Researcher: The target is a Streptomyces anti-sigma factor antagonist: MSTYSDLRIDVREEPGRVTVADVSGPLDLHTAPFLHQQLTRTLERNPALILNLAGVSFCDSSGLNTLIRLHRRAQDAGGRLMLAAPPAHLSRMLVRTGLDTVLHRYASVGEAQAQRPAR

The starting design is a 94-residue minibinder: SSEEVEEFLERIFSILRAVVEFAFNAAEVRGDKTAAEVFKELVEMVEKSSAKGVEKLIKELLDVVRKAIEKGPNDLLELMEEGLEKLLERVEKN

In silico complex, binder last:
């Protein structure tokens, strides 16, 4: 588990399985770079990543930009970023910007795992 | 105080940079080349500016966005216009 300010990231990696990162706390100007750095390293090891957003308390443009950057990184590495359980405020921002048509969203980690079986 | 005003303007400038960068990346990932070209211009304008001139900068960015909207409706451009108007209100109230 990695922590910066109030942001916490717990990465669960197993060989042959899709990695899950549990994120809790705020995604803002101060925390977004830490999220980007940690998950870029995670994607370098396994480009298929489920990002559990259920614990995200706040997300602004800096947070959203980080999600886009991670999405692009996963695609460039031949994998996929899957957003699990985004809170209502984040979901509304994704729909309002049309990013819901590009970013892969799931109601839960379990649903994301079912859509991305081990390969 | 003068220090408080400077800190406020730096905060507004940081927010503005983040919003413009997000808008550019969102337009690109959606494949909206029209919005992406406009937002790239906004990114460049912000990069050449500083917090001291943030009120004038926001007005200039609004002019660019409004002119682009006149050429045709676009949901990302309209969201940027709304966001810039809200930021300008915050600066003008202070």
């Amino acid at each position: 588990m990695s922590t910066y300010s109030d942001l916490r990231i717990d990465v669960r990696e197993e060989p042959g399985r899709v990695t899950v990162a549990d994120v809790s706390g705020p995604l803002d100007l101060h925390t977004a770079p830490f999220l980007h750095q940690q998950l870029t390293r995670t994607l370098e090891r396994n480009p298929a990543l489920i990002l559990n957003l259920a614990g995200v308390s706040f997300c602004d443009s800096s947070g959203l930009n980080t999600l886009i950057r991670l999405h692009r990184r996963a695609q460039d590495a031949g994998g996929r970023l899957m957003l699990a359980a985004p809170p209502a405020h984040l979901s509304r921002m994704l729909v309002r910007t049309g990013l819901d048509t590009v970013l892969h969203r799931y109601a839960s980690v379990g649903e994301a795992q079912a859509q991305r079986p081990a390969r | 105080s003068s220090e408080e005003v400077e800190e406020f303007l730096e905060r507004i400038f940081s927010i503005l940079r983040a919003v413009v960068e997000f808008a550019f990346n969102a337009a690109e990932v959606r494949g909206d080349k029209t919005a992406a070209e406009v937002f790239k211009e906004l990114v460049e304008m912000v990069e050449k500016s500083s917090a001291k001139g943030v009120e004038k900068l926001i007005k200039e960015l609004l002019d660019v966005v409004r002119k682009a909207i006149e050429k045709g409706p676009n949901d990302l451009l309209e969201l940027m216009e709304e966001g810039l108007e809200k930021l300008l209100e915050r600066v003008e109230k202070n």

Where do they meet?

Modeller: Binder helices 1 and 4 cover a mostly helical site, where the target's nonpolar Leu64, Ile68, Leu99 and Val102 lie alongside its polar Ser61, Asn65, Arg72, Arg96 and Thr97. Nothing here is measured in a lab; structures and outcomes alike are computed.

Researcher: The first mutant puts isoleucine in place of Ala26, which touches target Leu99, and lysine in place of Glu28, which forms a salt bridge with target Arg72. Does binding improve over the start?

Modeller: No, predicted binding declines sharply, and no reliable pose emerges. Lysine may repel target Arg72 and isoleucine may crowd target Leu99, but their effects cannot be separated.

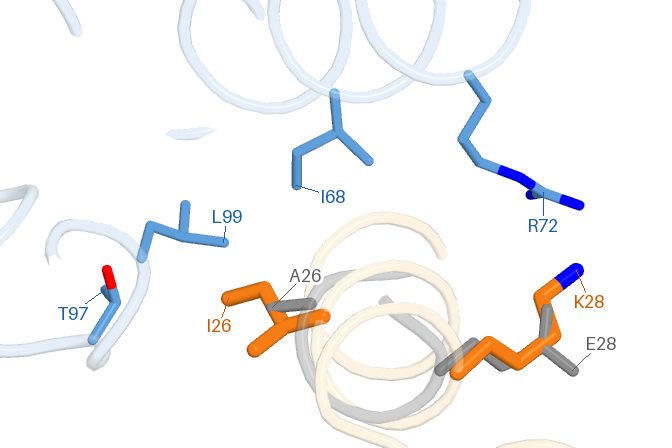
Isoleucine in place of Ala26 and lysine in place of Glu28, with old side chains gray, new ones orange, and target Ile68, Arg72, Thr97 and Leu99 blue. Throughout, dashed lines are the polar contacts of just the one model drawn; the discussion ignores those that don't recur across predictions.

Researcher: Binder Phe22 rests against target Ser61, Leu64, Asn65, Ile68, Thr97 and Leu99. Does tryptophan in place of Phe22 outperform the start?

Modeller: It is predicted to underperform badly, with no dependable placement on the target. The larger ring system is probably hard to accommodate.

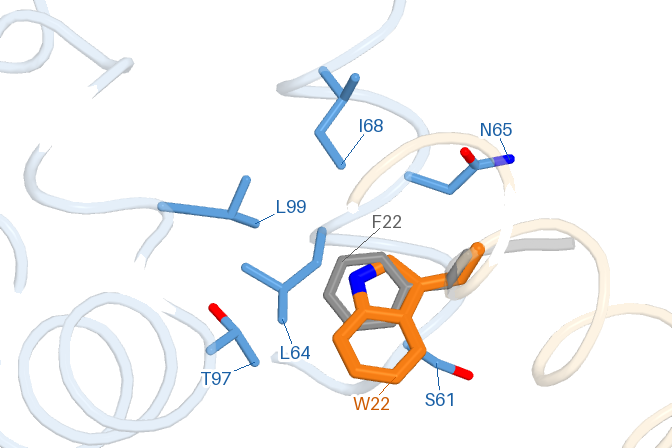
Tryptophan in place of Phe22, with target Leu64, Asn65, Ile68 and Leu99.

Researcher: Binder Asn25 hydrogen-bonds to target Asn65 and Arg72 and touches Ile68. With serine in place of Asn25 as the only difference, would binding stay the same?

Modeller: No, it is predicted to increase, and this mutant becomes the current lead. Serine keeps the bond to target Asn65 and the contact with Ile68 but gives up bonding to Arg72. A smaller polar group may fit more easily, though the contacts alone do not explain the gain.

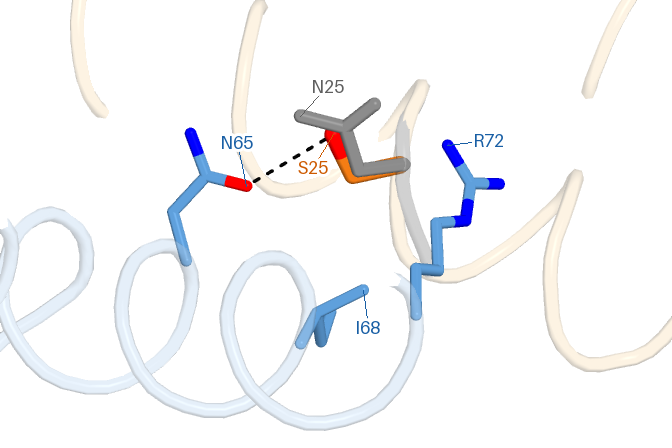
Serine in place of Asn25, with target Asn65, Ile68 and Arg72.

Researcher: Binder Arg30 hydrogen-bonds to the backbone of target Thr97 and lies against Gly98 in the adjoining loop. Does glutamine in place of Arg30 make a poorer binder than the current lead?

Modeller: Yes, a far poorer one in the prediction, with no trustworthy pose. Glutamine can donate hydrogen bonds too, but may be too short to reach that backbone.

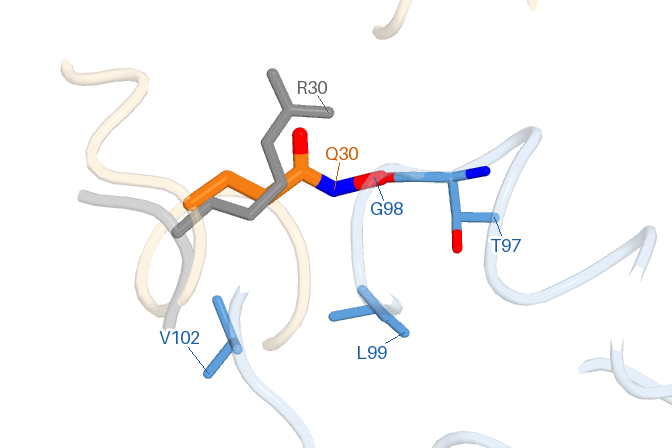
Glutamine in place of Arg30, with target Thr97 and Gly98.

Researcher: Binder Val19, on helix 1, only grazes target Ser61. In which direction does threonine in place of Val19 push binding?

Modeller: Downward, as modelled. Threonine adds a hydroxyl yet makes the same marginal contact, so the cause is unclear.

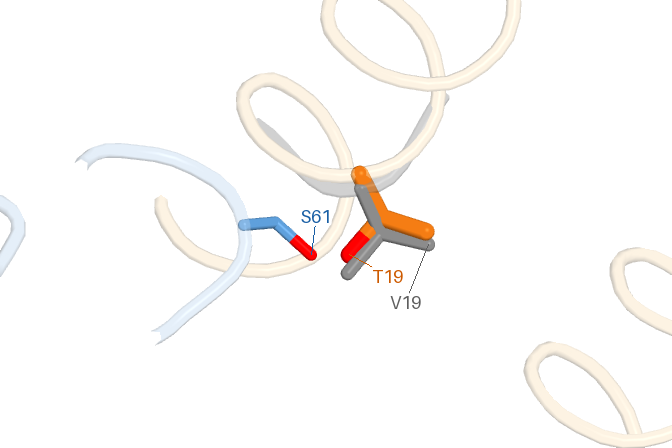
Threonine in place of Val19, with target Ser61.

Researcher: Next come aspartate in place of Glu21, which brushes target Asn65, and valine in place of Leu79, which leans from helix 4 onto target Arg96 and Thr97. Is the pair enhancing, neutral or detrimental?

Modeller: Strongly detrimental to predicted affinity, leaving the pose uncertain. Both side chains get shorter. Lost packing at binder position 79 is plausible, but either substitution could be responsible.

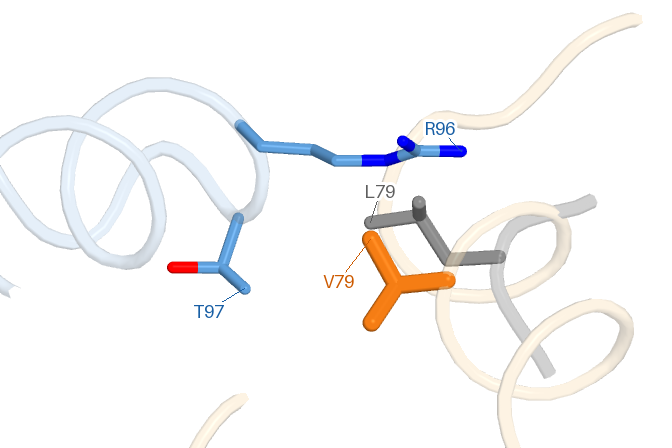
Valine in place of Leu79, with target Arg96 and Thr97.

Researcher: Back to the binder's ring that spans from target Ser61 and Leu64 to Thr97 and Leu99. Does methionine in place of Phe22 improve binding over the current lead?

Modeller: Yes, predicted binding improves, and Met22 joins Ser25 in the current lead. It nestles against target Ser61, Leu64 and Asn65, without the ring's contacts to Ile68, Thr97 and Leu99. A flexible nonpolar chain may fit with less strain, even while touching less.

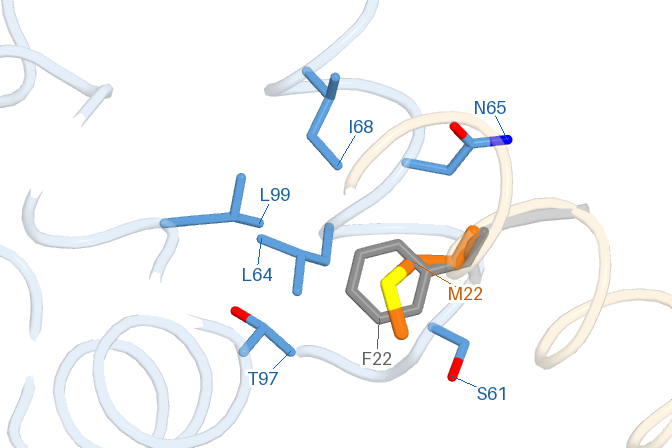
Methionine in place of Phe22, with target Ser61, Leu64, Asn65 and Ile68.

Researcher: Binder Ala18, on helix 1, sits just within reach of target Ser61 and Ser62. Is it fair to say that asparagine in place of Ala18 outperforms the current lead?

Modeller: No, it is predicted to underperform by a wide margin, despite a new hydrogen bond to target Ser62. The contacts do not account for this; perhaps fitting the amide in and stripping its water costs more than the bond returns.

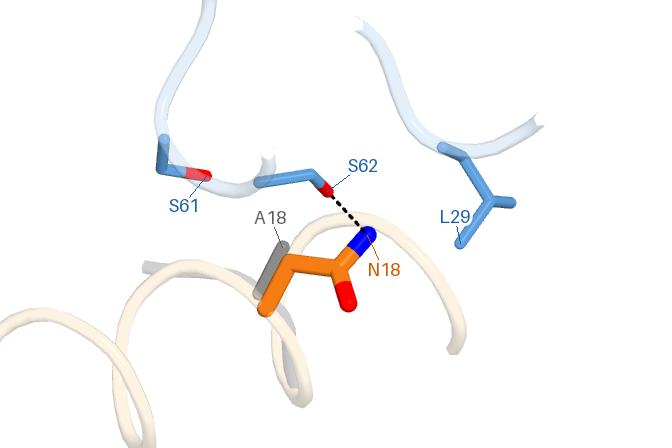
Asparagine in place of Ala18, with target Leu29, Ser61 and Ser62.

Researcher: Take glycine in place of Ala26, which touches target Leu99, and methionine in place of Val29, which touches target Ile68 and Val102. With only those differences, would binding hold steady?

Modeller: No, it is expected to fall steeply, and no convincing complex forms. Glycine could loosen helix 1 and lose a contact, while methionine could be too long. Neither is isolated here.

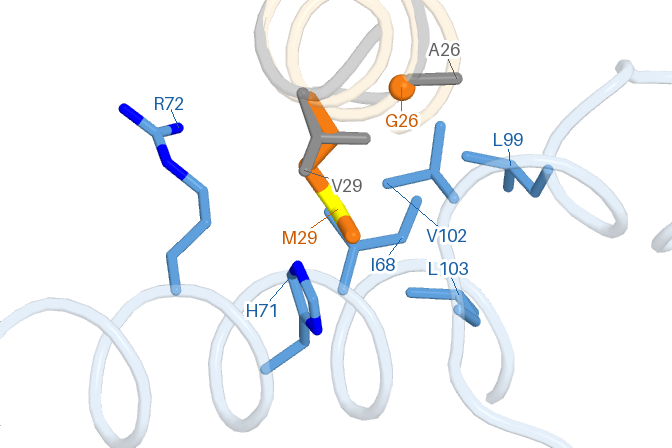
Glycine in place of Ala26 and methionine in place of Val29, overlaid on the earlier design's pose, with target Ile68, Leu99 and Val102.

Researcher: Binder Met22 contacts target Ser61, Leu64 and Asn65. Is the mutant with alanine in place of Met22 a poorer binder?

Modeller: Yes, much poorer by prediction, and its position on the target is unresolved. A lone methyl group probably leaves this space underfilled.

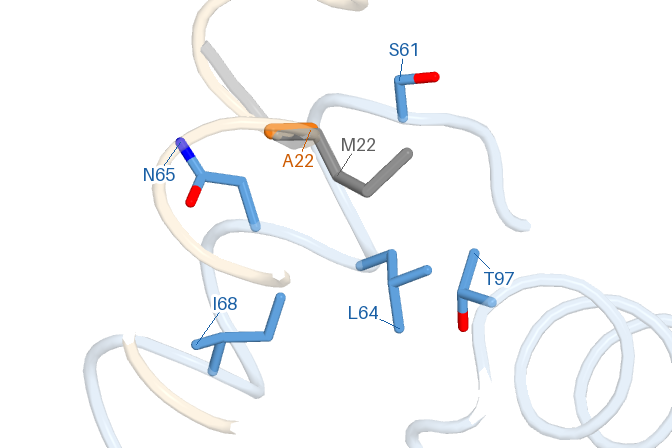
Alanine in place of Met22, overlaid on the earlier design's pose, with target Ser61, Leu64 and Asn65.

Researcher: Which way does binding move with lysine in place of Leu79, the binder residue resting on target Arg96 and Thr97?

Modeller: Far downward in the prediction, with no settled pose. Lysine likely trades useful nonpolar packing for a positive charge beside the target's positive Arg96.

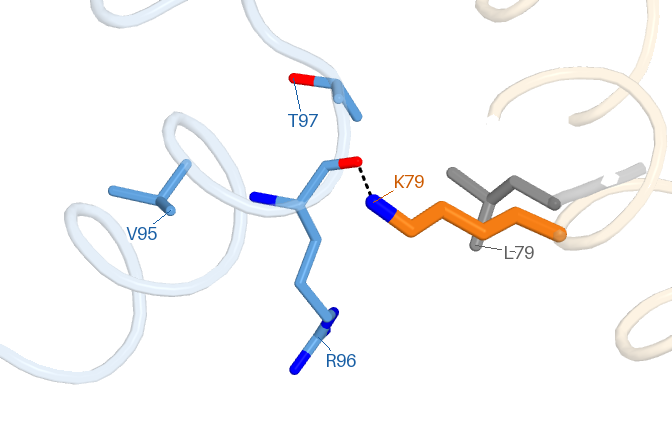
Lysine in place of Leu79, with target Val95, Arg96 and Thr97.

Researcher: Now aspartate in place of Val19, which skims target Ser61, and asparagine in place of Asp75, a helix 4 residue with no lasting target contact. Enhancing, neutral or detrimental?

Modeller: Enhancing for computed affinity, so both enter the current lead. Binder Asp19 hydrogen-bonds to target Ser61, and binder Asn75 to the backbone of target Arg96. Either bond or both may help; the credit cannot be divided.

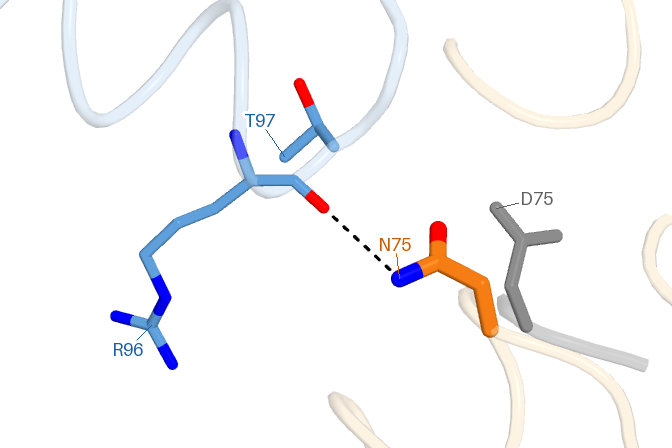
Asparagine in place of Asp75, with target Arg96 and Thr97.

Researcher: Binder Arg30 now lies against target Thr97 and Gly98, still bonding to the Thr97 backbone. Does glutamate in place of Arg30 improve binding?

Modeller: No, predicted binding declines greatly. Glutamate touches only target Gly98. Binder Met22 gains contact with target Ile68, but binder Asn75 loses its hydrogen bond and binder Leu79 leaves target Thr97. Glutamate cannot donate to a backbone carbonyl, and losing that link may unsettle helix 4 as well.

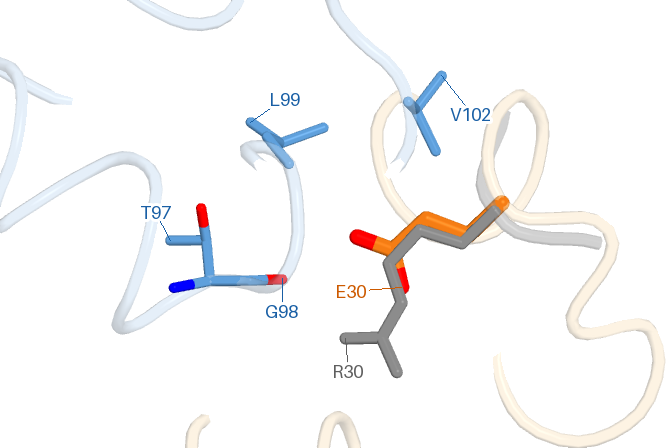
Glutamate in place of Arg30, with target Thr97, Gly98 and Leu99.

Researcher: Consider leucine in place of Met22, which meets target Ser61, Leu64 and Asn65, with serine in place of Leu79, which meets target Arg96 and Thr97. Does this mutant outperform the current lead?

Modeller: It underperforms heavily, as modelled. Binder Leu22 keeps methionine's partners, and both it and binder Ala18 gain backbone hydrogen bonds with target Asn65. However, binder Ser79 hardly reaches target Arg96, binder Val29 leaves target Ile68, and binder Asn75 loses its bond. Binder Arg30 switches from the target's Thr97 backbone to that of Gly98. The interface appears to shift, and either substitution could cause that.

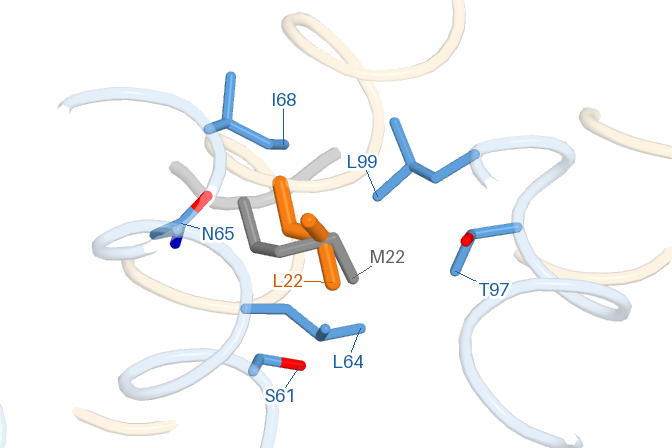
Leucine in place of Met22, with target Ser61, Leu64 and Asn65.

Researcher: Suppose the only differences are asparagine in place of Ala18, which grazes target Ser61 and Ser62, and phenylalanine in place of Val29, which sits on target Ile68 and Val102. Would binding be unchanged?

Modeller: No, a large decrease is predicted, without a credible pose. The asparagine is already harmful alone in an earlier design, so crowding by phenylalanine is possible but unproven.

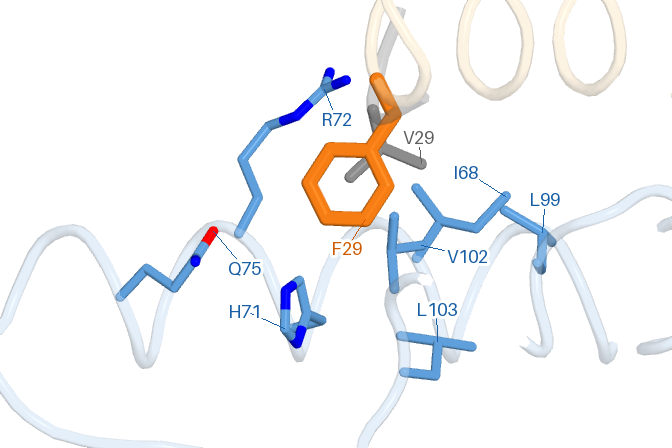
Phenylalanine in place of Val29, with target Ile68, His71 and Val102.

Researcher: Does phenylalanine in place of Ala26, the binder's small contact with target Leu99, give a poorer binder?

Modeller: Yes, predicted binding is much weaker. The ring reaches target Gly98, Leu99 and Val102, and binder Met22 picks up target Ile68. Yet binder Arg30 and Asn75 lose their bonds to the target backbone, and the arginine also leaves target Gly98. The added bulk seems to displace those polar links.

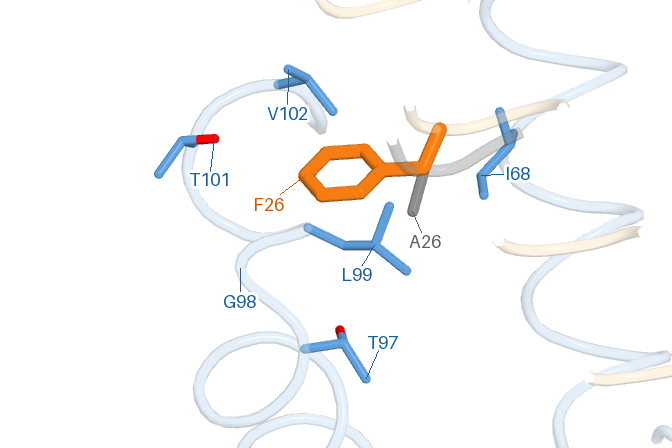
Phenylalanine in place of Ala26, with target Gly98, Leu99 and Val102.

Researcher: Where does tryptophan in place of Met22, the binder's contact with target Ser61, Leu64 and Asn65, push binding?

Modeller: Steeply downward, by prediction. Tryptophan retains those partners and adds target Met93 and Thr97, so lost contacts are not the explanation. As with the earlier tryptophan, its rigid bulk probably fits poorly.

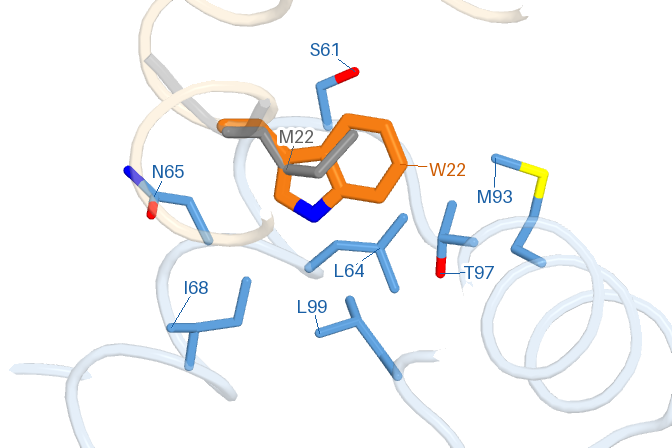
Tryptophan in place of Met22, with target Leu64, Asn65, Met93 and Thr97.

Researcher: Which design comes out best overall?

Modeller: The one carrying Asp19, Met22, Ser25 and Asn75: SSEEVEEFLERIFSILRADVEMAFSAAEVRGDKTAAEVFKELVEMVEKSSAKGVEKLIKELLDVVRKAIEKGPNNLLELMEEGLEKLLERVEKN

It is predicted to bind far better than the start, with a confidently modelled interface.

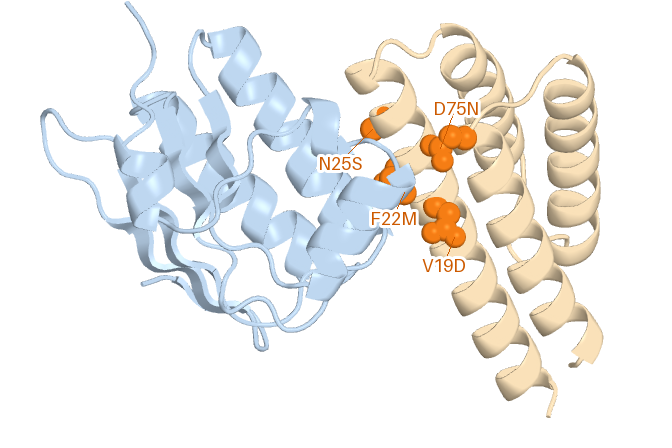
The whole final complex, with the target pale blue, the binder pale orange, and side chains that differ from the start as orange spheres.

Researcher: What does this target want from a binder?

Modeller: On helix 1, the predictions favor side chains of modest bulk: flexible methionine at 22 against target Leu64, small polar serine at 25 by target Asn65, and alanine at 26 against target Leu99. Binder Val29 covers target Ile68 and Val102, and binder Glu28 pairs with target Arg72, though neither is varied alone.

Around target Arg96 and Thr97, they favor a long hydrogen-bond donor, arginine, at binder position 30 and nonpolar leucine at 79. Binder Leu76 adds packing there and binder Glu82 a salt bridge, both untested. The binder's hydrogen-bonding Asp19 and Asn75 are favored as a pair.

On the binder, they disfavor tryptophan or alanine at 22, phenylalanine at 26, glutamine or glutamate at 30, lysine at 79, asparagine at 18 and threonine at 19. Extra contacts do not by themselves raise predicted affinity, especially when the bonds to the target's Arg96 and Thr97 backbone are lost.